Side-chain substitutions in a minibinder against an ASCH domain-containing protein

The target is an ASCH domain-containing protein with the sequence: MILGFKKPFKPKLMDGSKLHSMREDKPGRWKVGMKIQMATGVRTKAYECFRDDLVVTRLQHVEIRYYGKVPGEVLAPVIIVDSKRLDDASVLELARNDGFKTMGEFMEWFDEDFEGKIIHWTDFKY

The starting minibinder has the sequence: SELEKALENFKKMDPENYEEAKKAVDKVLELKESGASKEELNKAKKELLKVAFLQSFVEALAAIQ

Modelled complex:
């Protein structure tokens, strides 16, 4: 199954520092054991599969919620994995494992409420 | 202070970004001590949150003015 990434993530996917990706999956398309094809330029002429030796090892449900956010207000997210709210240490760990250097980078990418799956390709678990 | 406690815990959780977070915390505390404007203080709070966008820092910053 193809998993598309922006080019800045490619080095972290190649060196193993990005352990998972978080994607919406309302249809339930992701299954443990599926082969992952990591690519840039998906659905474009610049398509490049740069890694295809990994499989889905785990799926965890994830929610990111900005409770009480109003336009222009800066709030820290509440992150829930498999019905457990993550503490600050685990939130930082999740952001780092998803390939972000700082919480600011993470928040800029996940800047609204989100619900989906953590698609793992290592033994790590929240 | 609560902000200093949050920074101590942050050092354990994210040592690579600790120095940047420390500079930002020190700036917030310096501006509060000097009686800086709310606008300057809020700008410094926002710079801290860019590095450490965590509940403990949001809560600690809410106690400052």
């Amino acid at each position: 199954m193809i998993l598309g990434f922006k080019k800045p993530f490619k080095p972290k996917l190649m060196d193993g520092s990005k352990l998972h990706s978080m994607r919406e999956d309302k249809p339930g398309r992701w299954k443990v054991g599926m082969k992952i094809q990591m690519a840039t330029g998906v659905r474009t002429k610049a398509y490049e599969c740069f890694r295809d030796d990994l499989v889905v090892t785990r799926l965890q449900h994830v929610e990111i919620r900005y409770y009480g956010k109003v336009p222009g207000e800066v709030l820290a997210p509440v992150i829930i994995v498999d019905s457990k709210r993550l503490d600050d240490a685990s939130v930082l760990e999740l952001a780092r494992n998803d390939g972000f250097k700082t919480m600011g980078e993470f928040m800029e990418w996940f800047d609204e409420d989100f619900e989906g799956k953590i698609i793992h390709w290592t033994d790590f678990k929240y | 202070s609560e902000l200093e406690k949050a920074l101590e815990n942050f050092k354990k959780m994210d040592p690579e970004n600790y120095e940047e977070a420390k500079k930002a915390v020190d700036k917030v505390l310096e501006l509060k001590e000097s009686g800086a404007s709310k606008e300057e203080l809020n700008k410094a709070k926002k710079e801290l949150l860019k590095v450490a966008f965590l509940q403990s820092f949001v809560e600690a910053l809410a106690a400052i003015q």

All structures and effects on binding described here are computer predictions, not measurements.

The first trial makes the substitution F53L, and predicted binding is stronger. Binder position 53 lies in the loop between helices 3 and 4, where phenylalanine rests against target residues V74, L75, A76, P77, M103 and M107. Leucine keeps all of these except M103, which suggests that this largely nonpolar patch suits something less bulky than an aromatic ring. The variant becomes the parent sequence, the design on which further trials are built and against which they are judged.

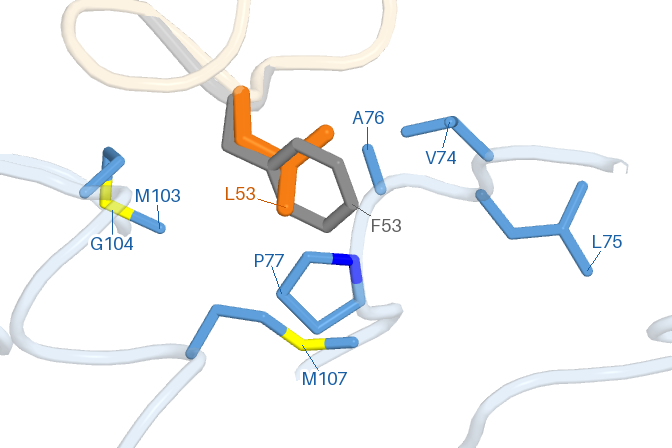
F53L beside target V74 to P77, M103, G104 and M107, with the old side chain gray, the new one orange and target residues blue. The close-ups each come from a single predicted structure, whose polar contacts are dashed; some don't hold up in repeat predictions, and the text doesn't count them.

With A63Q, in binder helix 4, predicted affinity increases. Neither alanine nor glutamine makes a lasting contact with the target, so the contacts do not explain the gain. Q63 joins the parent sequence.

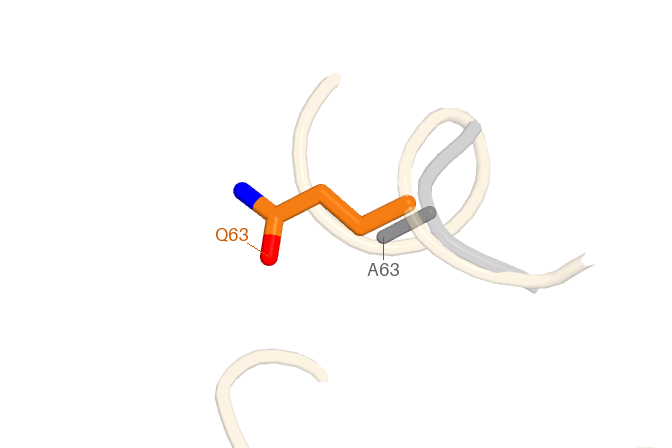
A63Q, with no target residue near enough to be drawn.

M13I, in binder helix 1, brings a large predicted loss. Both side chains lie against target D88, A89 and L92, so the partners are unchanged. Isoleucine branches close to the backbone, and it may fit this helical surface less well than flexible, unbranched methionine. M13 stays.

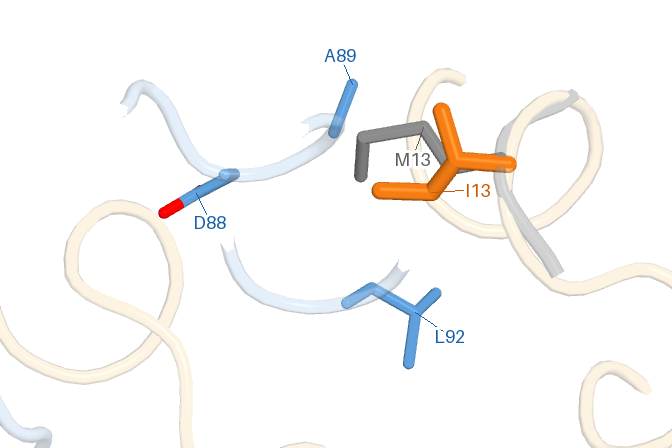
M13I with target D88, A89 and L92.

The K50L variant underperforms in silico. This residue of binder helix 3 forms a backbone-to-backbone hydrogen bond with target G104, which leucine preserves, and binder K46 gains a hydrogen bond to the backbone of target G72. The contacts therefore offer no clear cause, though a polar side chain may be better suited here. Lysine is retained.

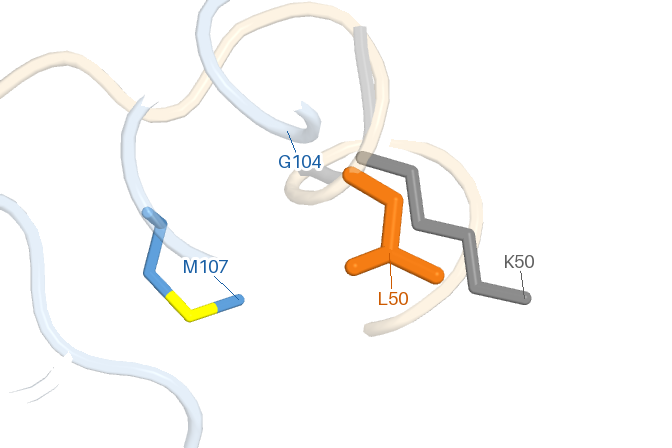
K50L with target G104 and M107.

The next trial combines V51E/L53D/S56D, and predicted binding is much weaker. The variant has no reliable modelled position on the target. In the parent sequence, V51 grazes target T102 and M103, L53 covers the nonpolar patch, and S56 hydrogen-bonds to target D88. A carboxylate at 53 would be costly to bury and one at 56 could repel D88, but the trial cannot separate these effects. None of the substitutions is kept.

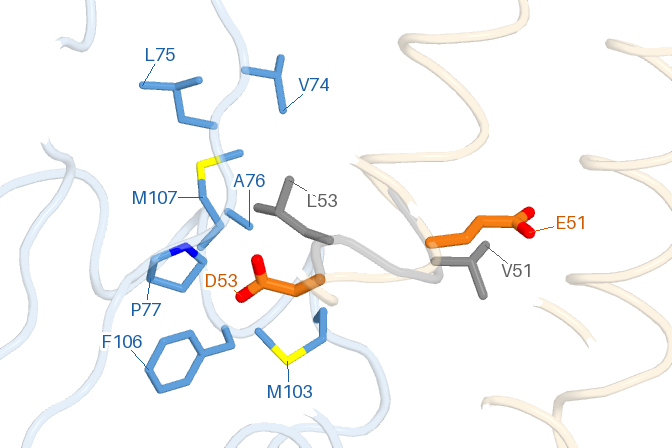
L53D and V51E, laid onto the earlier design's pose, with target V74 to P77, M103, F106 and M107.

For D14W/N17Y/L49V, predicted affinity decreases sharply, and the placement of the binder is again uncertain. In the parent sequence, loop residue D14 touches target L92, N17 in helix 2 hydrogen-bonds to the backbone of target K101, and L49 in helix 3 meets target V74. D14 also pairs with target R96 in the starting design, a salt bridge that tryptophan cannot make. Large rings replacing small polar groups may be to blame, as may the shorter side chain at 49. The set is discarded.

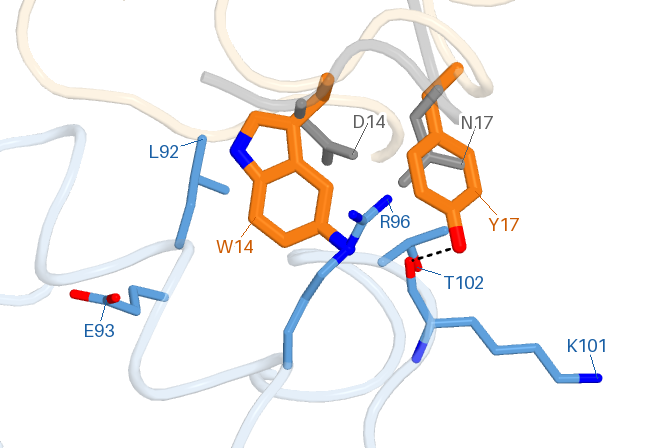
D14W and N17Y with target L92, E93, R96, K101 and T102.

L53A outperforms the parent sequence in silico. Leucine reaches target V74, L75, A76, P77 and M107, whereas alanine touches only A76 and M107, and binder Q55 also stops resting against A76. Less contact thus accompanies a predicted gain. Together with F53L, this suggests that space is limited and that a methyl group lets the loop settle more comfortably against the target. A53 is carried forward.

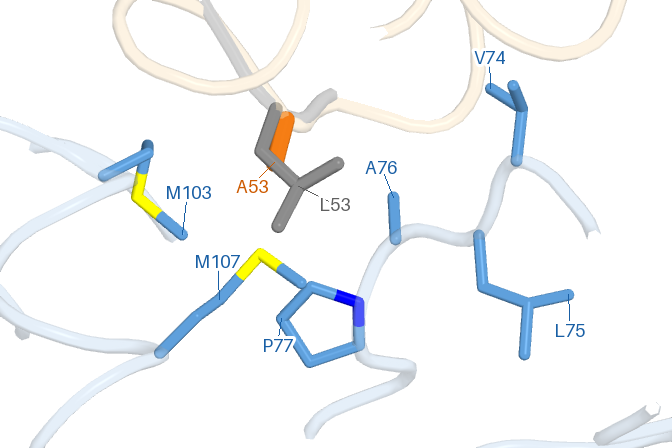
L53A with target V74 to P77, M103 and M107.

At the neighboring loop position, A52D causes a large predicted loss. Alanine just brushes target M103, while aspartate has no stable partner, and binder M13 loses its contact with target L92. An uncompensated charge near a methionine may disturb the loop and shift the binder, which would account for an effect as distant as helix 1. A52 remains.

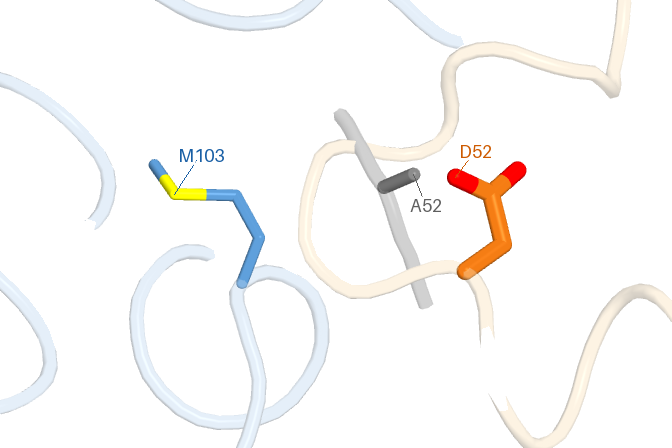
A52D with target M103.

Predicted binding is weaker with L54F. In the same binder loop, leucine nestles among target D88, V91, L92 and M103, and phenylalanine meets the same residues. Elsewhere, binder Q55 gains a contact with target V78, but binder F10 and M13 both lose target L92, and binder N17 loses its hydrogen bond to the target K101 backbone. The ring appears to fit at the cost of displacing other parts of the binder. Leucine is kept.

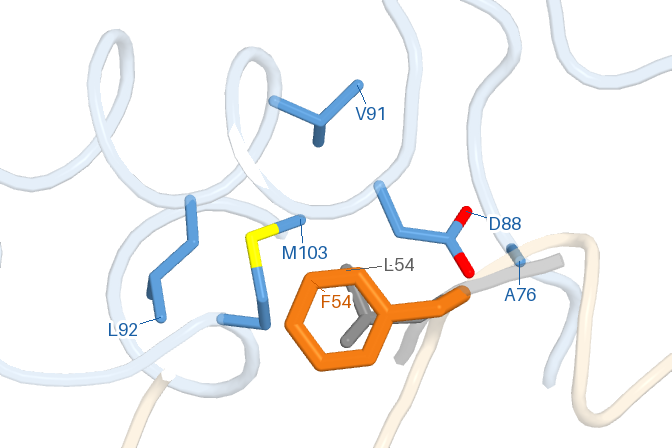
L54F with target A76, D88, V91, L92 and M103.

A53Q falls far behind the parent sequence in silico. Glutamine retains the contacts with target A76 and M107 and extends to V74, while binder D14 loses touch with target L92. The longer side chain probably restores the crowding that alanine relieves, and it also brings a polar amide against a nonpolar surface. Alanine stays.

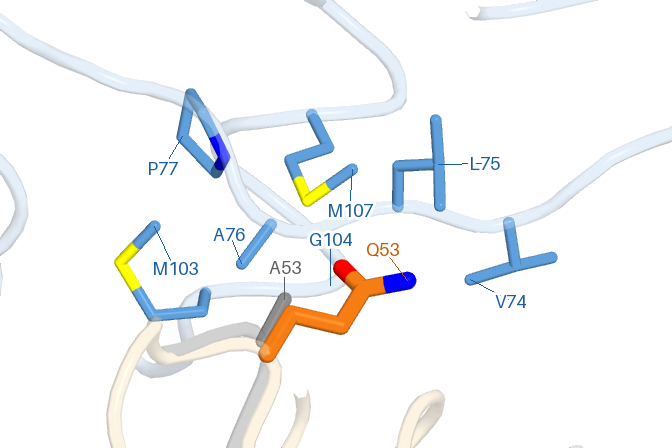
A53Q with target V74 to P77, M103, G104 and M107.

With L54M, predicted affinity decreases. Methionine still touches target D88 and L92 but no longer meets V91 or M103. Both side chains are hydrophobic and similar in volume, so the difference may lie in shape, with a compact, branched group seating better than a flexible chain. The substitution is dropped.

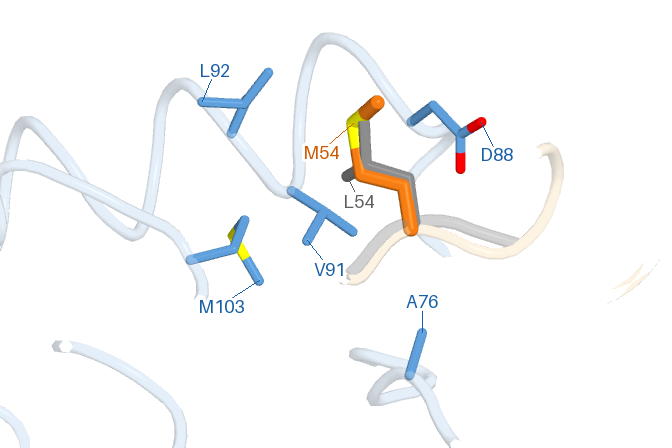
L54M with target A76, D88, V91, L92 and M103.

The combination K45M/A53V/S56K gives much weaker predicted binding. In binder helix 3, K45 has a marginal contact with target V74 that methionine does not maintain. V53 adds target M103 to A76 and M107, and binder Q55 again rests against A76. At the start of helix 4, K56 keeps the backbone hydrogen bond to target D88 but loses the one made by the serine hydroxyl, despite having a charge complementary to aspartate. That loss and the added bulk at 53 are both plausible causes, and neither is isolated. The parent sequence is unchanged.

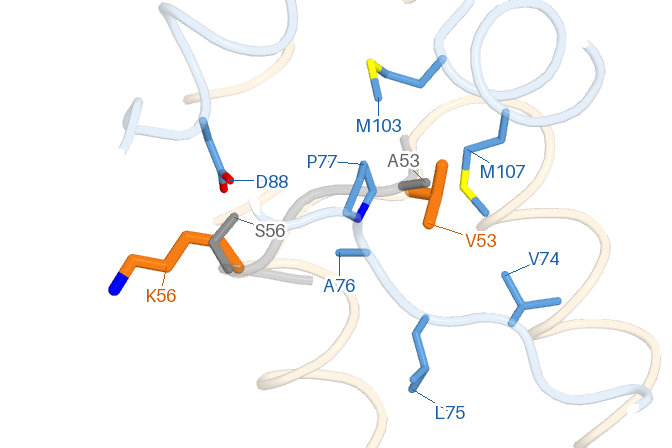
A53V and S56K with target V74 to P77, D88, M103 and M107.

L54R produces a large predicted loss, and no dependable bound arrangement emerges. Although target D88 offers a negative charge, the other neighbors of binder L54 are the hydrophobic V91, L92 and M103. Arginine is probably too long and too strongly hydrated for this site, and it is not adopted.

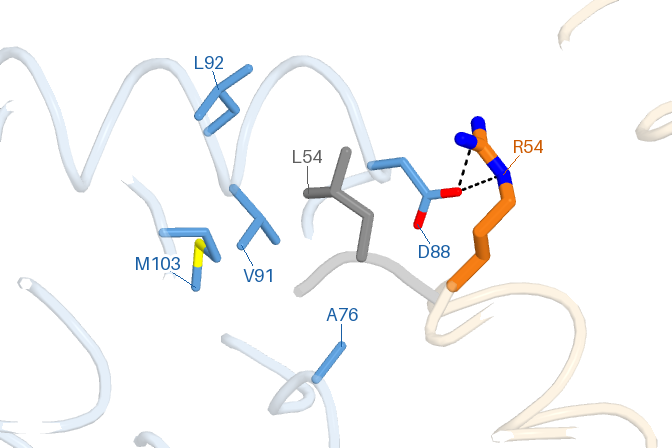
L54R with target A76, D88, V91, L92 and M103.

A52R underperforms by a wide margin in silico. Like alanine, arginine only skims target M103, but the surrounding contacts rearrange. Binder V51 gains a contact with target T102 and backbone hydrogen bonds with M103 and G104. Meanwhile binder K50 loses its bond to target G104, N17 its bond to the K101 backbone, and L54 its contact with V91. Since both charges fare badly at 52, the loop seems to favor a small, neutral residue there, and alanine is retained.

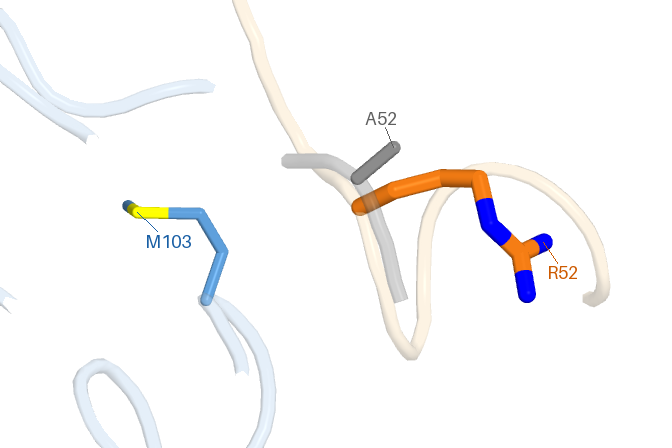
A52R with target M103.

With E16T/K46H/L54I, predicted affinity increases. Position 16, in binder helix 2, has no lasting target contact before or after. In helix 3, K46 touches target G72 and hydrogen-bonds to its backbone, whereas histidine gives up the bond and lies against both G72 and V74. I54 keeps target D88 and L92 but loses V91 and M103. Methionine loses the same partners, so those contacts alone cannot decide the outcome at 54.

Elsewhere, binder N17 gains a further hydrogen bond with target K101, binder V51 forms a backbone bond with target M103, and binder D14 loses its contact with target L92. The gain cannot be assigned to any one substitution, and all three enter the parent sequence.

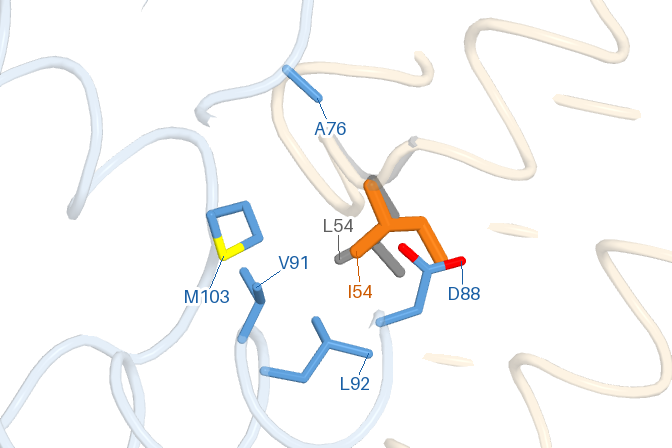
L54I with target A76, D88, V91, L92 and M103.

For H46K/A53M/S56Q, predicted binding is far weaker. The restored lysine makes no lasting contact where histidine touches target G72 and V74. M53 adds target V74 and M103 to A76 and M107, and Q56 preserves serine's hydrogen bonding to target D88. However, binder V51 loses its backbone bond with target M103, Q55 its bond to the A76 backbone, and V58 its contact with L75. Larger side chains may be pushing the loop and helix 4 out of place, though their separate effects are unknown. The variant is set aside.

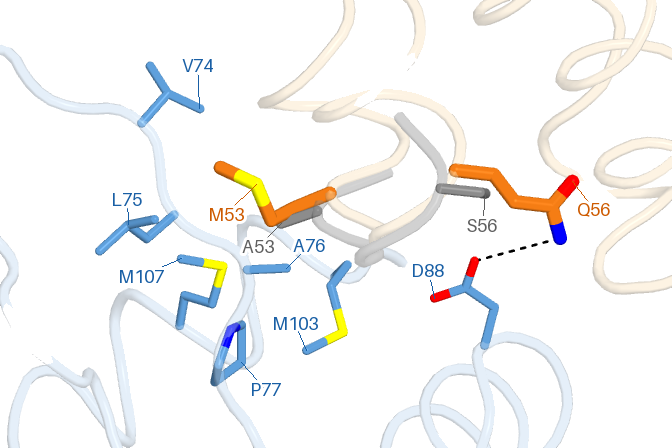
A53M and S56Q with target V74 to P77, D88, M103 and M107.

The best design overall carries E16T/K46H/F53A/L54I/A63Q. It has a confidently modelled interface and much stronger predicted binding than the starting design. Its sequence is: SELEKALENFKKMDPTNYEEAKKAVDKVLELKESGASKEELNKAKHELLKVAAIQSFVEALAQIQ

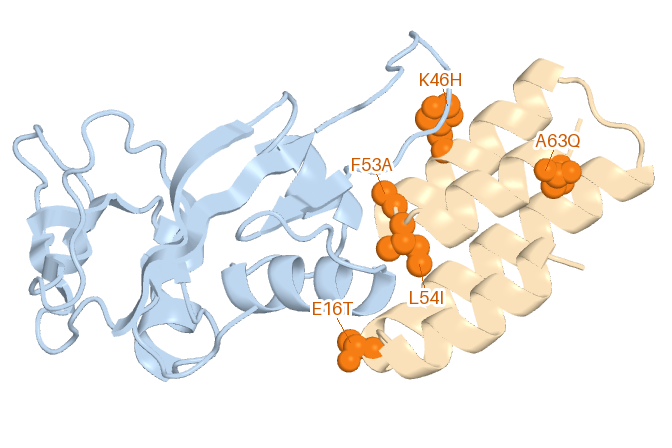
The final complex, with the target pale blue, the binder pale orange and side chains that differ from the start as orange spheres.

The predictions favor a binder whose loop at 52 to 54 sits close to the target. Alanine is preferred at 52, beside target M103, and at 53, against target A76 and M107. Position 54, facing target D88 and L92, favors a branched aliphatic side chain, either leucine or the isoleucine tested only in combination. Binder F10 and M13 also cover target L92, with methionine preferred to isoleucine at 13. On the other flank, binder H46 and L49 meet target V74, and V58 meets L75 and A76.

Polar contacts surround these nonpolar ones in the model. Binder D14 and E20 form salt bridges with target R96 and K101, respectively, and N17 hydrogen-bonds to K101. The binder backbone at 50 and 51 engages target T102 to G104, with lysine favored over leucine at 50. Binder Q55 and S56 hold target D88, Q55 also bonds to the A76 backbone, and every variant that replaces the small serine fares poorly, although always with other changes present. The predictions argue against charge at 52, bulk or polarity at 53, and aromatic, unbranched or charged side chains at 54. On this surface they favor a close fit that preserves neighboring contacts over a larger side chain that touches more of the target.